Antibody Fv mutations against a DUF424 family protein

The surface that the binder covered was made mostly of beta strands, with adjoining loops and a short stretch of helix. It belonged to a DUF424 family protein from a Candidatus Aenigmatarchaeota archaeon. The binder was an antibody Fv, with VH and VL each numbered sequentially along the chain. All structures and outcomes here came from computational prediction, and real binding may differ.

Target sequence: MHVTEFCYQTYEIQGETVLAICDADIAGRAFRQDDIVLDAKRSFYCSKECGPIKAKRLFEQATIINATGVRAVALLVEQGLADKERVLVVEGVPHAQMVKLE

Starting design: VH: EVQLVESGPALVKPTQTLTLTCSFSGFFDPFGDVDISWIRQPPGKALEWLALIYDPPPVLYITYSSSLKTRLTISKDTSKSQVVLTMTNMDPVDTATYYCARDLNLNWVLDTTLGLWGRGTLVTVSS VL: QPVLTQPPSASGTPGQRVTISCSGSSSNIGGYDVSWYQQVPGTAPKLLIYGNNKRPSGVPDRFSGSKSATSASLAISGLQSEDEADYYCAANISSRIRSLVFGGGTKLTVL

A model of the two together, with the target as the first chain:
Amino acid sequence: MHVTEFCYQTYEIQGETVLAICDADIAGRAFRQDDIVLDAKRSFYCSKECGPIKAKRLFEQATIINATGVRAVALLVEQGLADKERVLVVEGVPHAQMVKLE
Amino acid sequence: EVQLVESGPALVKPTQTLTLTCSFSGFFDPFGDVDISWIRQPPGKALEWLALIYDPPPVLYITYSSSLKTRLTISKDTSKSQVVLTMTNMDPVDTATYYCARDLNLNWVLDTTLGLWGRGTLVTVSS
Amino acid sequence: QPVLTQPPSASGTPGQRVTISCSGSSSNIGGYDVSWYQQVPGTAPKLLIYGNNKRPSGVPDRFSGSKSATSASLAISGLQSEDEADYYCAANISSRIRSLVFGGGTKLTVL
Repeated sequence: MHVTEFCYQTYEIQGETVLAICDADIAGRAFRQDDIVLDAKRSFYCSKECGPIKAKRLFEQATIINATGVRAVALLVEQGLADKERVLVVEGVPHAQMVKLE
Repeated sequence: EVQLVESGPALVKPTQTLTLTCSFSGFFDPFGDVDISWIRQPPGKALEWLALIYDPPPVLYITYSSSLKTRLTISKDTSKSQVVLTMTNMDPVDTATYYCARDLNLNWVLDTTLGLWGRGTLVTVSS
Repeated sequence: QPVLTQPPSASGTPGQRVTISCSGSSSNIGGYDVSWYQQVPGTAPKLLIYGNNKRPSGVPDRFSGSKSATSASLAISGLQSEDEADYYCAANISSRIRSLVFGGGTKLTVL
């Protein structure tokens, strides 16, 4: 039983609101396939925790979204913010990034 | 804001190794996420993409033009705000203007969109 | 043969509309977004169109892009003398690897 589904951190940098969000159960792990490394560092992703309702609100507020994990990426795709067929997958772990343009 | 400046030798002899540096400034990069491609253009000819270094968290990824991959090495020195390209075994046909360019990161994993370009540096390979 | 094929030249008179084509395949344009770059002689290229049809800030709305199946098109309406330049299309060629291929370029002459 999970208390929360995601961990996240928000950054305000150079006029951008960056949301880093990760499935809680893969946080701190690294994955490798071919010459690609996917390193889900807690220091980047995990300042706070949330469920999917708050995650959707955070998606609305962010100008850049960096999502790692099956559940985080699926939620981003469900919201129409990422294309399922254009997601990076490393050792079965998906990653997607979305940038809102002016 | 962000500026890209290429530097390196103007003249290289055949068989020597070329080292080019792309220096970037006017940008605070707290995540090490400046994505740099190298592109070259022989005089009067088309643009040719050479290499990419892409290392925003959580990803580290380096890729090369398939036809040139055995001759190219790209690296990033975040402490100096520099990306370095080396190209071995230079030949007169490698004479070109070499550019570095930054990806806008619009659809980060699958698309490359070169939104900011340096002015370029001409490298002549002559015996 | 370049992977992306453009006409080597195009021309028009001021005020006219000119289109420049970019022909590819299902493995590039058919699966990935197209970008266009303008290169004025003696200068570095600059981004003109991204995401098939989007303009970055500072690019006039008389430049437009479109994509259909495995081909893309750049249109320049209200042609001006400063539009005389080389134009390159570009697209990715891999589903897992960020890489880029350019078309052979089109030299636009304003008569």

The first candidate changed VH asparagine 105 to arginine, leucine 106 to lysine and asparagine 107 to threonine, all in CDR-H3. It scored far above the starting design. The starting Fv could not be placed reliably on the target, whereas this one could. VH Arg105 grazed target Gln97 and Val99, VH Lys106 grazed target Val99, and VH Thr107 made no lasting contact. Such light contacts did not explain so large a gain. All three mutations were carried forward in the new running best.

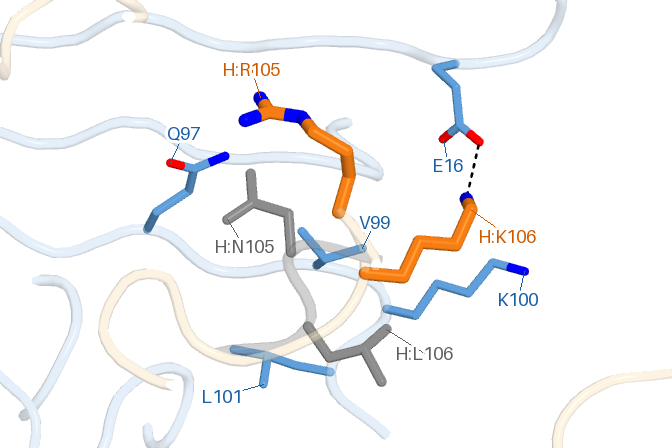
VH leucine 106 to lysine and asparagine 105 to arginine, with old side chains in gray, new ones in orange, and target residues including Gln97 and Val99 in blue. Here and below, any dashes link polar atoms that lie close in one sampled model; some don't hold up in repeat predictions, and the text doesn't count them.

Changing VH phenylalanine 28 to methionine in CDR-H1 and VH proline 58 to arginine in CDR-H2 gave a far poorer predicted binder than the running best. VH Phe28 had rested on target Ile13. VH Pro58 had nestled against target Leu38, Tyr45 and His95, with a backbone hydrogen bond to target Asp39. After the mutations, the Fv again lacked a dependable placement. A long, charged arginine may have fitted badly where the compact proline ring had been, though the lost phenylalanine could also have mattered.

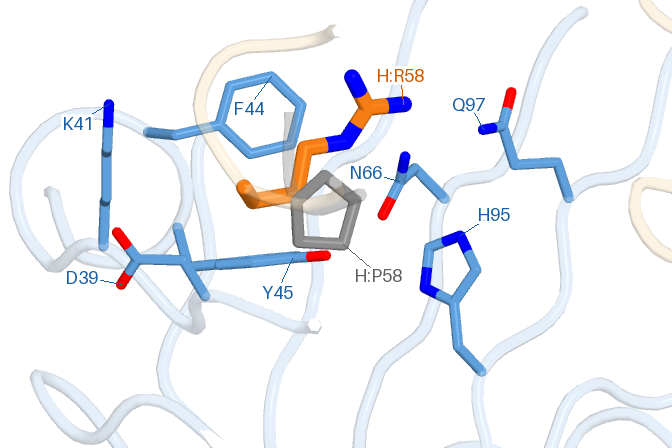
VH proline 58 to arginine, with target residues including Asp39, Tyr45 and His95.

VH leucine 114 to phenylalanine, in CDR-H3, was expected to help. Neither side chain kept contact with the target, so the interface offered no direct explanation. The larger ring might have supported the loop from within the Fv. This candidate became the running best.

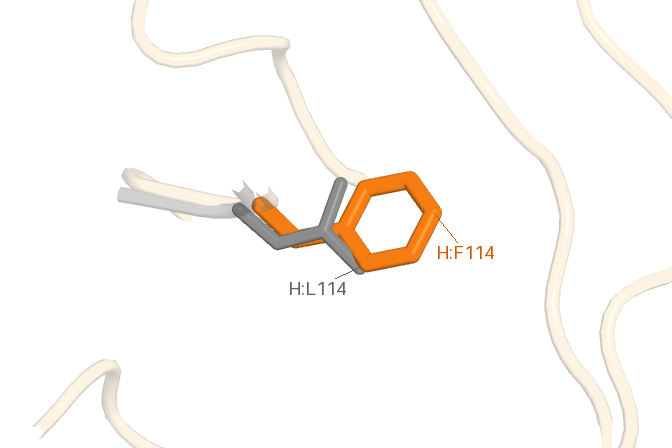
VH leucine 114 to phenylalanine, with no target residue near enough to be drawn.

In CDR-H2, VH proline 57 to lysine, leucine 60 to isoleucine and tyrosine 61 to methionine were tried together. The predicted effect was strongly negative, and they were dropped. VH residue 57 still met target Phe44 and hydrogen bonded through its backbone to target Asn66. VH residue 60 kept its backbone bond with target Val37, and VH residue 61 still lay against target Ile36. Since these contacts survived, the cost may have come from losing proline's rigidity or from a subtler change in fit.

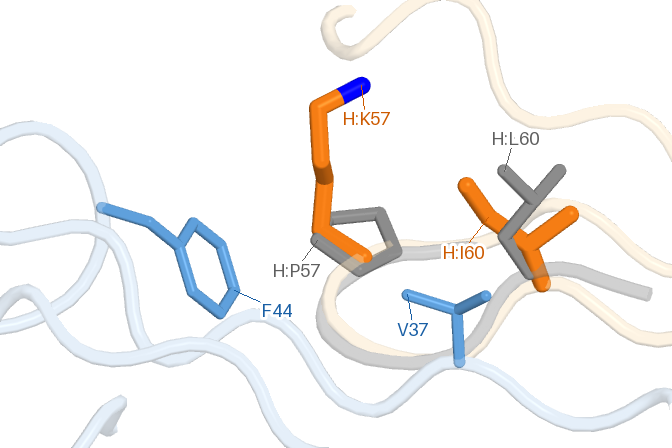
VH proline 57 to lysine and leucine 60 to isoleucine, with target Val37 and Phe44.

VH leucine 110 to arginine in CDR-H3, paired with VL isoleucine 97 to valine in CDR-L3, scored about level with the running best. VH residue 110 traded a glancing contact with target Leu88 for one with target Glu85, without forming a salt bridge. VL Ile97 had brushed target Asp34, while the valine settled against target Ile36. These exchanges brought no clear benefit and were not kept.

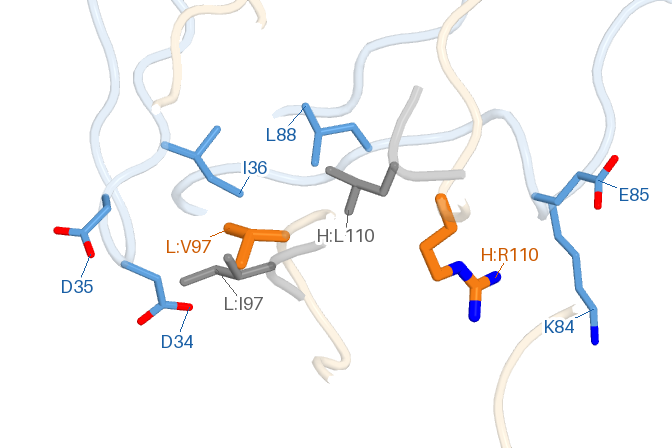
VL isoleucine 97 to valine and VH leucine 110 to arginine, with target residues including Asp34, Ile36, Glu85 and Leu88.

On its own, VH valine 109 to serine in CDR-H3 was predicted to be harmless but no improvement. The valine had made no consistent contact, and the small, polar serine only just reached target Arg86. Nearby, VH Lys106 and Thr107 gained packing while VH Trp108 lost its packing against target Arg86, changes that may have cancelled out. The running best stood.

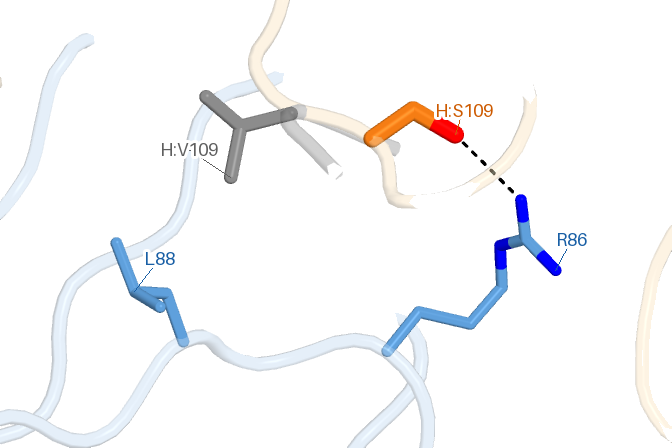
VH valine 109 to serine, with target Arg86 and Leu88.

VH tyrosine 54 to arginine, in CDR-H2, was expected to hurt badly. The tyrosine had only skimmed target Gln97, and the arginine found no stable partner. Further away, target Arg86 lost its packing with VH Trp108 and its salt bridge with VH Asp111, and VL Arg96 lost a hydrogen bond to the backbone of target Val89. VH Trp108 packed against target Leu88 and His95 instead. This suggested that the tyrosine helped to arrange the surrounding loops, and it stayed in the running best.

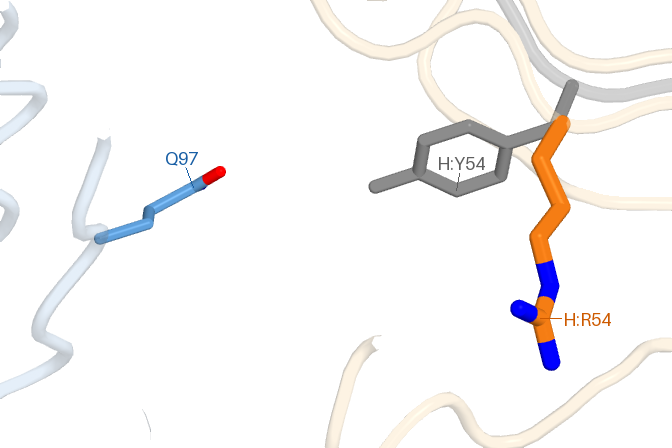
VH tyrosine 54 to arginine, with target Gln97.

Another candidate combined VH phenylalanine 28 to tryptophan, proline 57 to arginine and leucine 60 to methionine. It scored far below the running best and was discarded. The bulkier VH Trp28 gave up the packing against target Ile13 for faint contacts with target Gln14 and Ile64. VH Arg57 and Met60 preserved the contacts of the residues they replaced. Poorer packing in CDR-H1 and a looser CDR-H2 were both plausible causes.

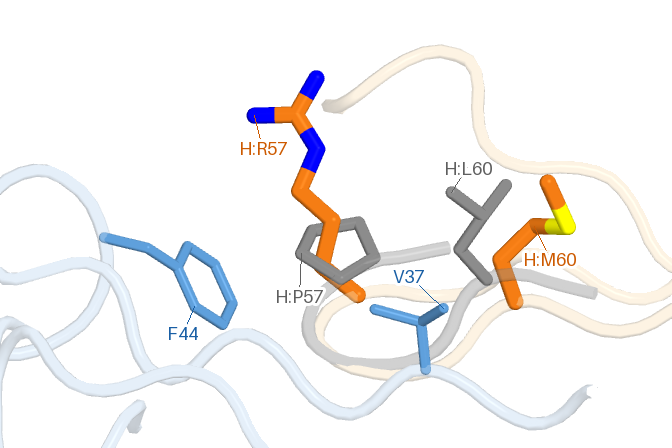
VH proline 57 to arginine and leucine 60 to methionine, with target Val37 and Phe44.

Together, VH phenylalanine 28 to tyrosine, VH proline 57 to leucine and, in CDR-L1, VL aspartate 33 to glutamate were predicted to be very harmful. The original VH residues had packed against target Ile13 and Phe44, and VL Asp33 had formed a salt bridge with target Arg86. No trustworthy arrangement of the complex emerged afterwards, although two of the mutations were chemically conservative. The loss could not be traced to any one of them, and none was kept.

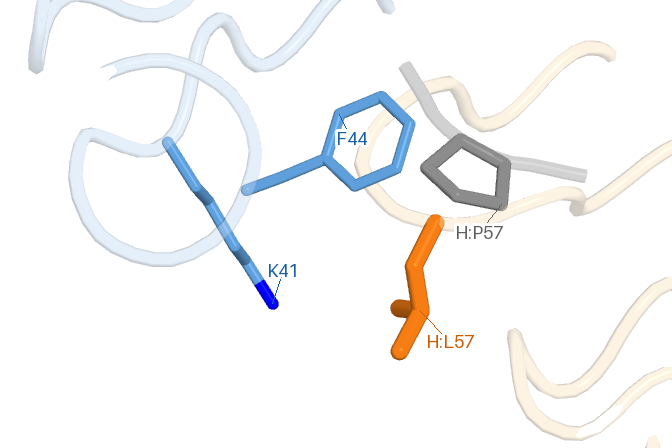
VH proline 57 to leucine, with target Lys41 and Phe44.

With VH phenylalanine 31 to tryptophan in CDR-H1 and VH proline 58 to histidine, the Fv was a much poorer predicted binder. VH Phe31 had lain against target Tyr11 and Phe44, whereas the tryptophan met target Val18, Phe44 and Ile64. VH His58 kept the backbone bond with target Asp39 but left target Leu38, Tyr45 and His95 to pack against Asp39, Lys41 and Phe44. The binder shifted on the target, perhaps because the larger rings did not fit the original sites. The running best was unchanged.

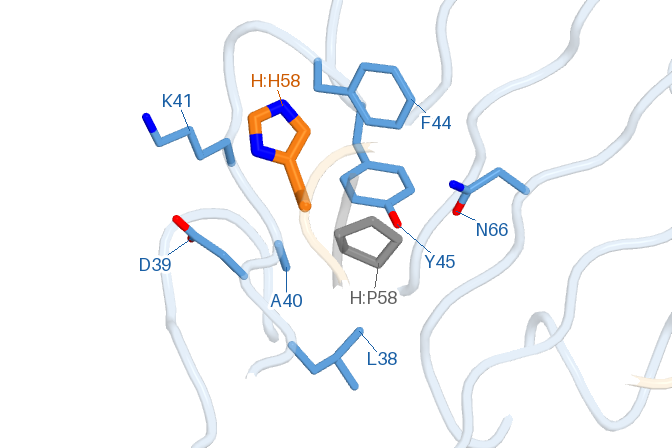
VH proline 58 to histidine, with target residues including Leu38, Asp39, Lys41, Phe44 and Tyr45.

For VL aspartate 33 to threonine with VL arginine 96 to tyrosine, the latter in CDR-L3, the predicted effect was negative. The salt bridge from VL residue 33 to target Arg86 dwindled to a slight touch. VL Arg96 had made a salt bridge with target Asp34 and a hydrogen bond to the backbone of target Val89, and the tyrosine made neither. Removing two complementary charges probably accounted for the decline, and the pair was set aside.

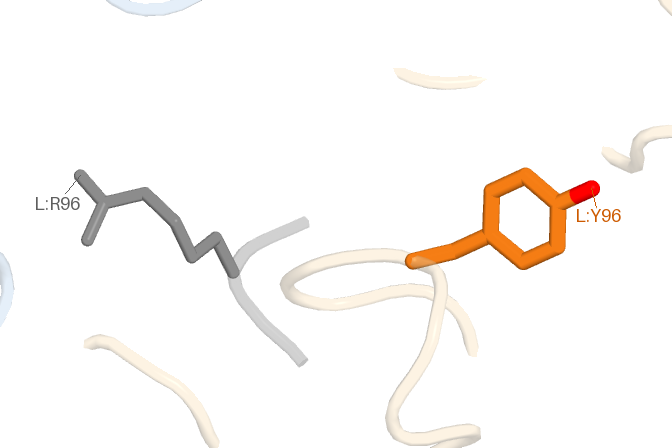
VL arginine 96 to tyrosine, with the old binder laid onto the new pose and no target residue near enough to be drawn.

VH proline 57 to alanine and VH arginine 105 to aspartate scored below the running best and were not retained. The alanine maintained the contacts with target Phe44 and Asn66, while the aspartate lost the arginine's marginal contact with target Val99. VH Trp108 also moved its packing from target Arg86 to Leu88. Either added flexibility in CDR-H2 or the charge reversal in CDR-H3 could have been responsible.

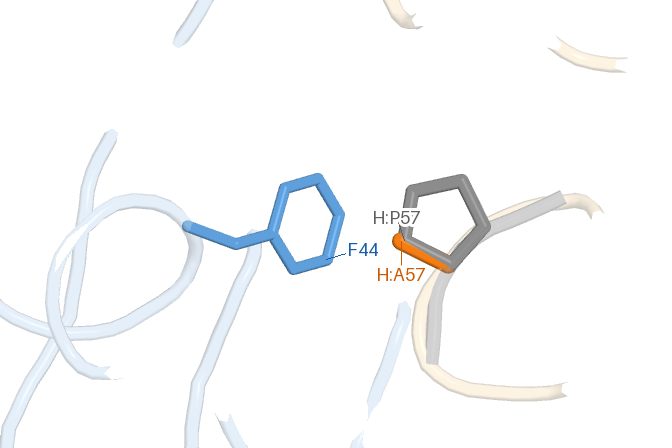
VH proline 57 to alanine, with target Phe44.

VH tryptophan 108 to lysine in CDR-H3, combined with VL arginine 96 to tyrosine, was expected to hurt. The tryptophan had packed against target Arg86 and hydrogen bonded to its backbone. The lysine kept the packing and gained a salt bridge with target Asp83, but it lost the hydrogen bond and put a positive charge beside that arginine. VL Tyr96 again held no contact. The new salt bridge apparently did not offset these costs, and both mutations were dropped.

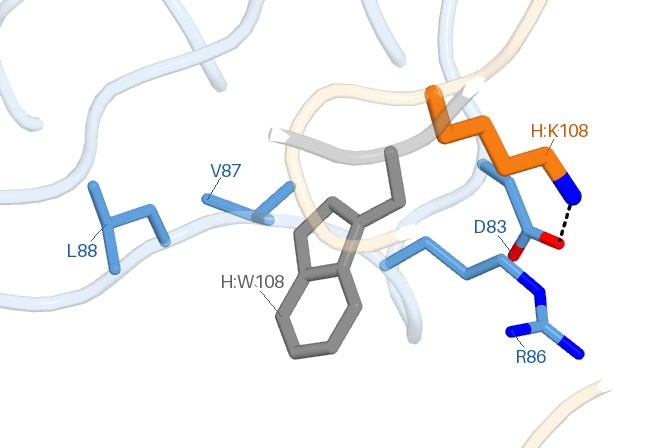
VH tryptophan 108 to lysine, with target Asp83, Arg86, Val87 and Leu88.

Pairing VH valine 109 to serine with VH leucine 110 to tryptophan produced a better predicted binder. Where the leucine had scarcely reached target Leu88, the broad tryptophan ring covered both target Ile36 and Leu88. The serine made no persistent contact. VH Tyr61, Lys106 and Thr107 gained packing, although target Arg86 lost its packing with VH Trp108 and its salt bridge with VH Asp111. Because the serine alone had been neutral, the tryptophan's hydrophobic contact was the likely source of the gain. Both mutations entered the running best.

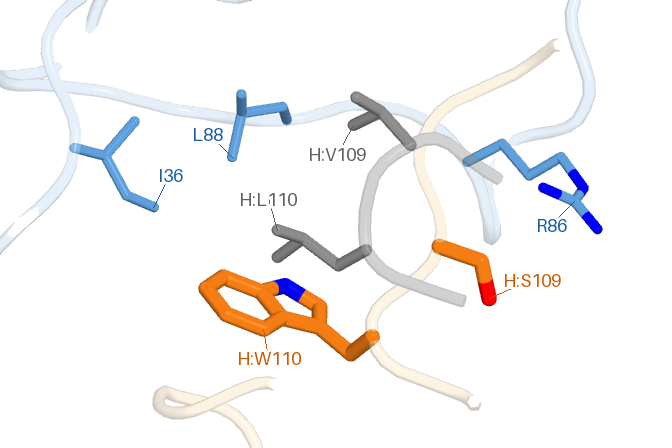
VH leucine 110 to tryptophan and valine 109 to serine, with target Ile36, Arg86 and Leu88.

VH proline 56 to arginine in CDR-H2 and VL serine 95 to glycine in CDR-L3 were jointly predicted to be helpful. Neither position had a sustained target contact before or after, and VH Lys106 lost its packing against target Val99, so the contacts did not explain the gain. Both mutations allowed more backbone freedom, which might have eased the loops into place. Both were kept.

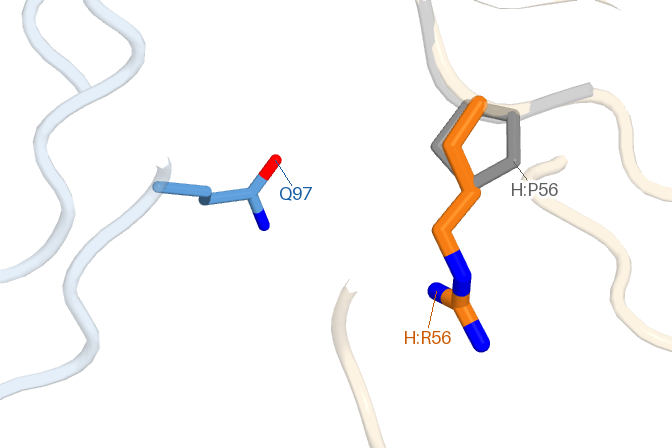
VH proline 56 to arginine, with target Gln97.

That candidate was the overall best, scoring far above the start with a confidently predicted interface. It carried VH Arg56, Arg105, Lys106, Thr107, Ser109, Trp110 and Phe114, along with VL Gly95.

Final design: VH: EVQLVESGPALVKPTQTLTLTCSFSGFFDPFGDVDISWIRQPPGKALEWLALIYDRPPVLYITYSSSLKTRLTISKDTSKSQVVLTMTNMDPVDTATYYCARDLRKTWSWDTTFGLWGRGTLVTVSS VL: QPVLTQPPSASGTPGQRVTISCSGSSSNIGGYDVSWYQQVPGTAPKLLIYGNNKRPSGVPDRFSGSKSATSASLAISGLQSEDEADYYCAANISGRIRSLVFGGGTKLTVL

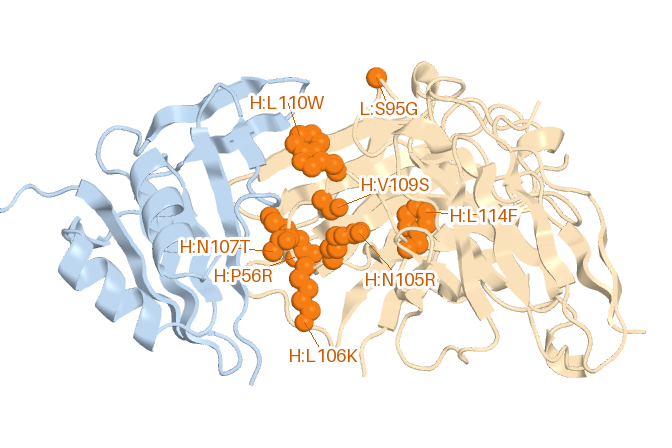
The whole final complex, with the target in pale blue, the binder in pale orange and the side chains that differ from the start as orange spheres.

Overall, the predictions favored a binder that paired its CDR-H2 backbone with a target strand and surrounded that pairing with nonpolar side chains. VH Pro58 and Leu60 made the backbone bonds to target Asp39 and Val37. Beside them, VH Pro57 covered target Phe44, VH Val59 met target Leu88 and His95, and VH Tyr61 met target Asp35 and Ile36. The rings of VH Phe28, Pro30 and Phe31 covered the patch around target Tyr11, Ile13 and Gln14. In CDR-H3, large aromatics at VH 108 and 110 suited the hydrophobic surface of target Ile36 and Leu88, and the small VH Thr107 lay against target Gln97.

The predictions also favored keeping the charges of VL Asp33 and Arg96, although their earlier salt bridges were not among the final contacts. They disfavored arginine in place of VH Tyr54, and every candidate that replaced VH Phe28, Phe31, Pro57, Pro58 or Trp108, though those five were only ever changed alongside other residues. The preference for proline depended on position: VH 56 accepted an arginine, while the predictions argued against giving up the compact, rigid rings at VH 57 and 58.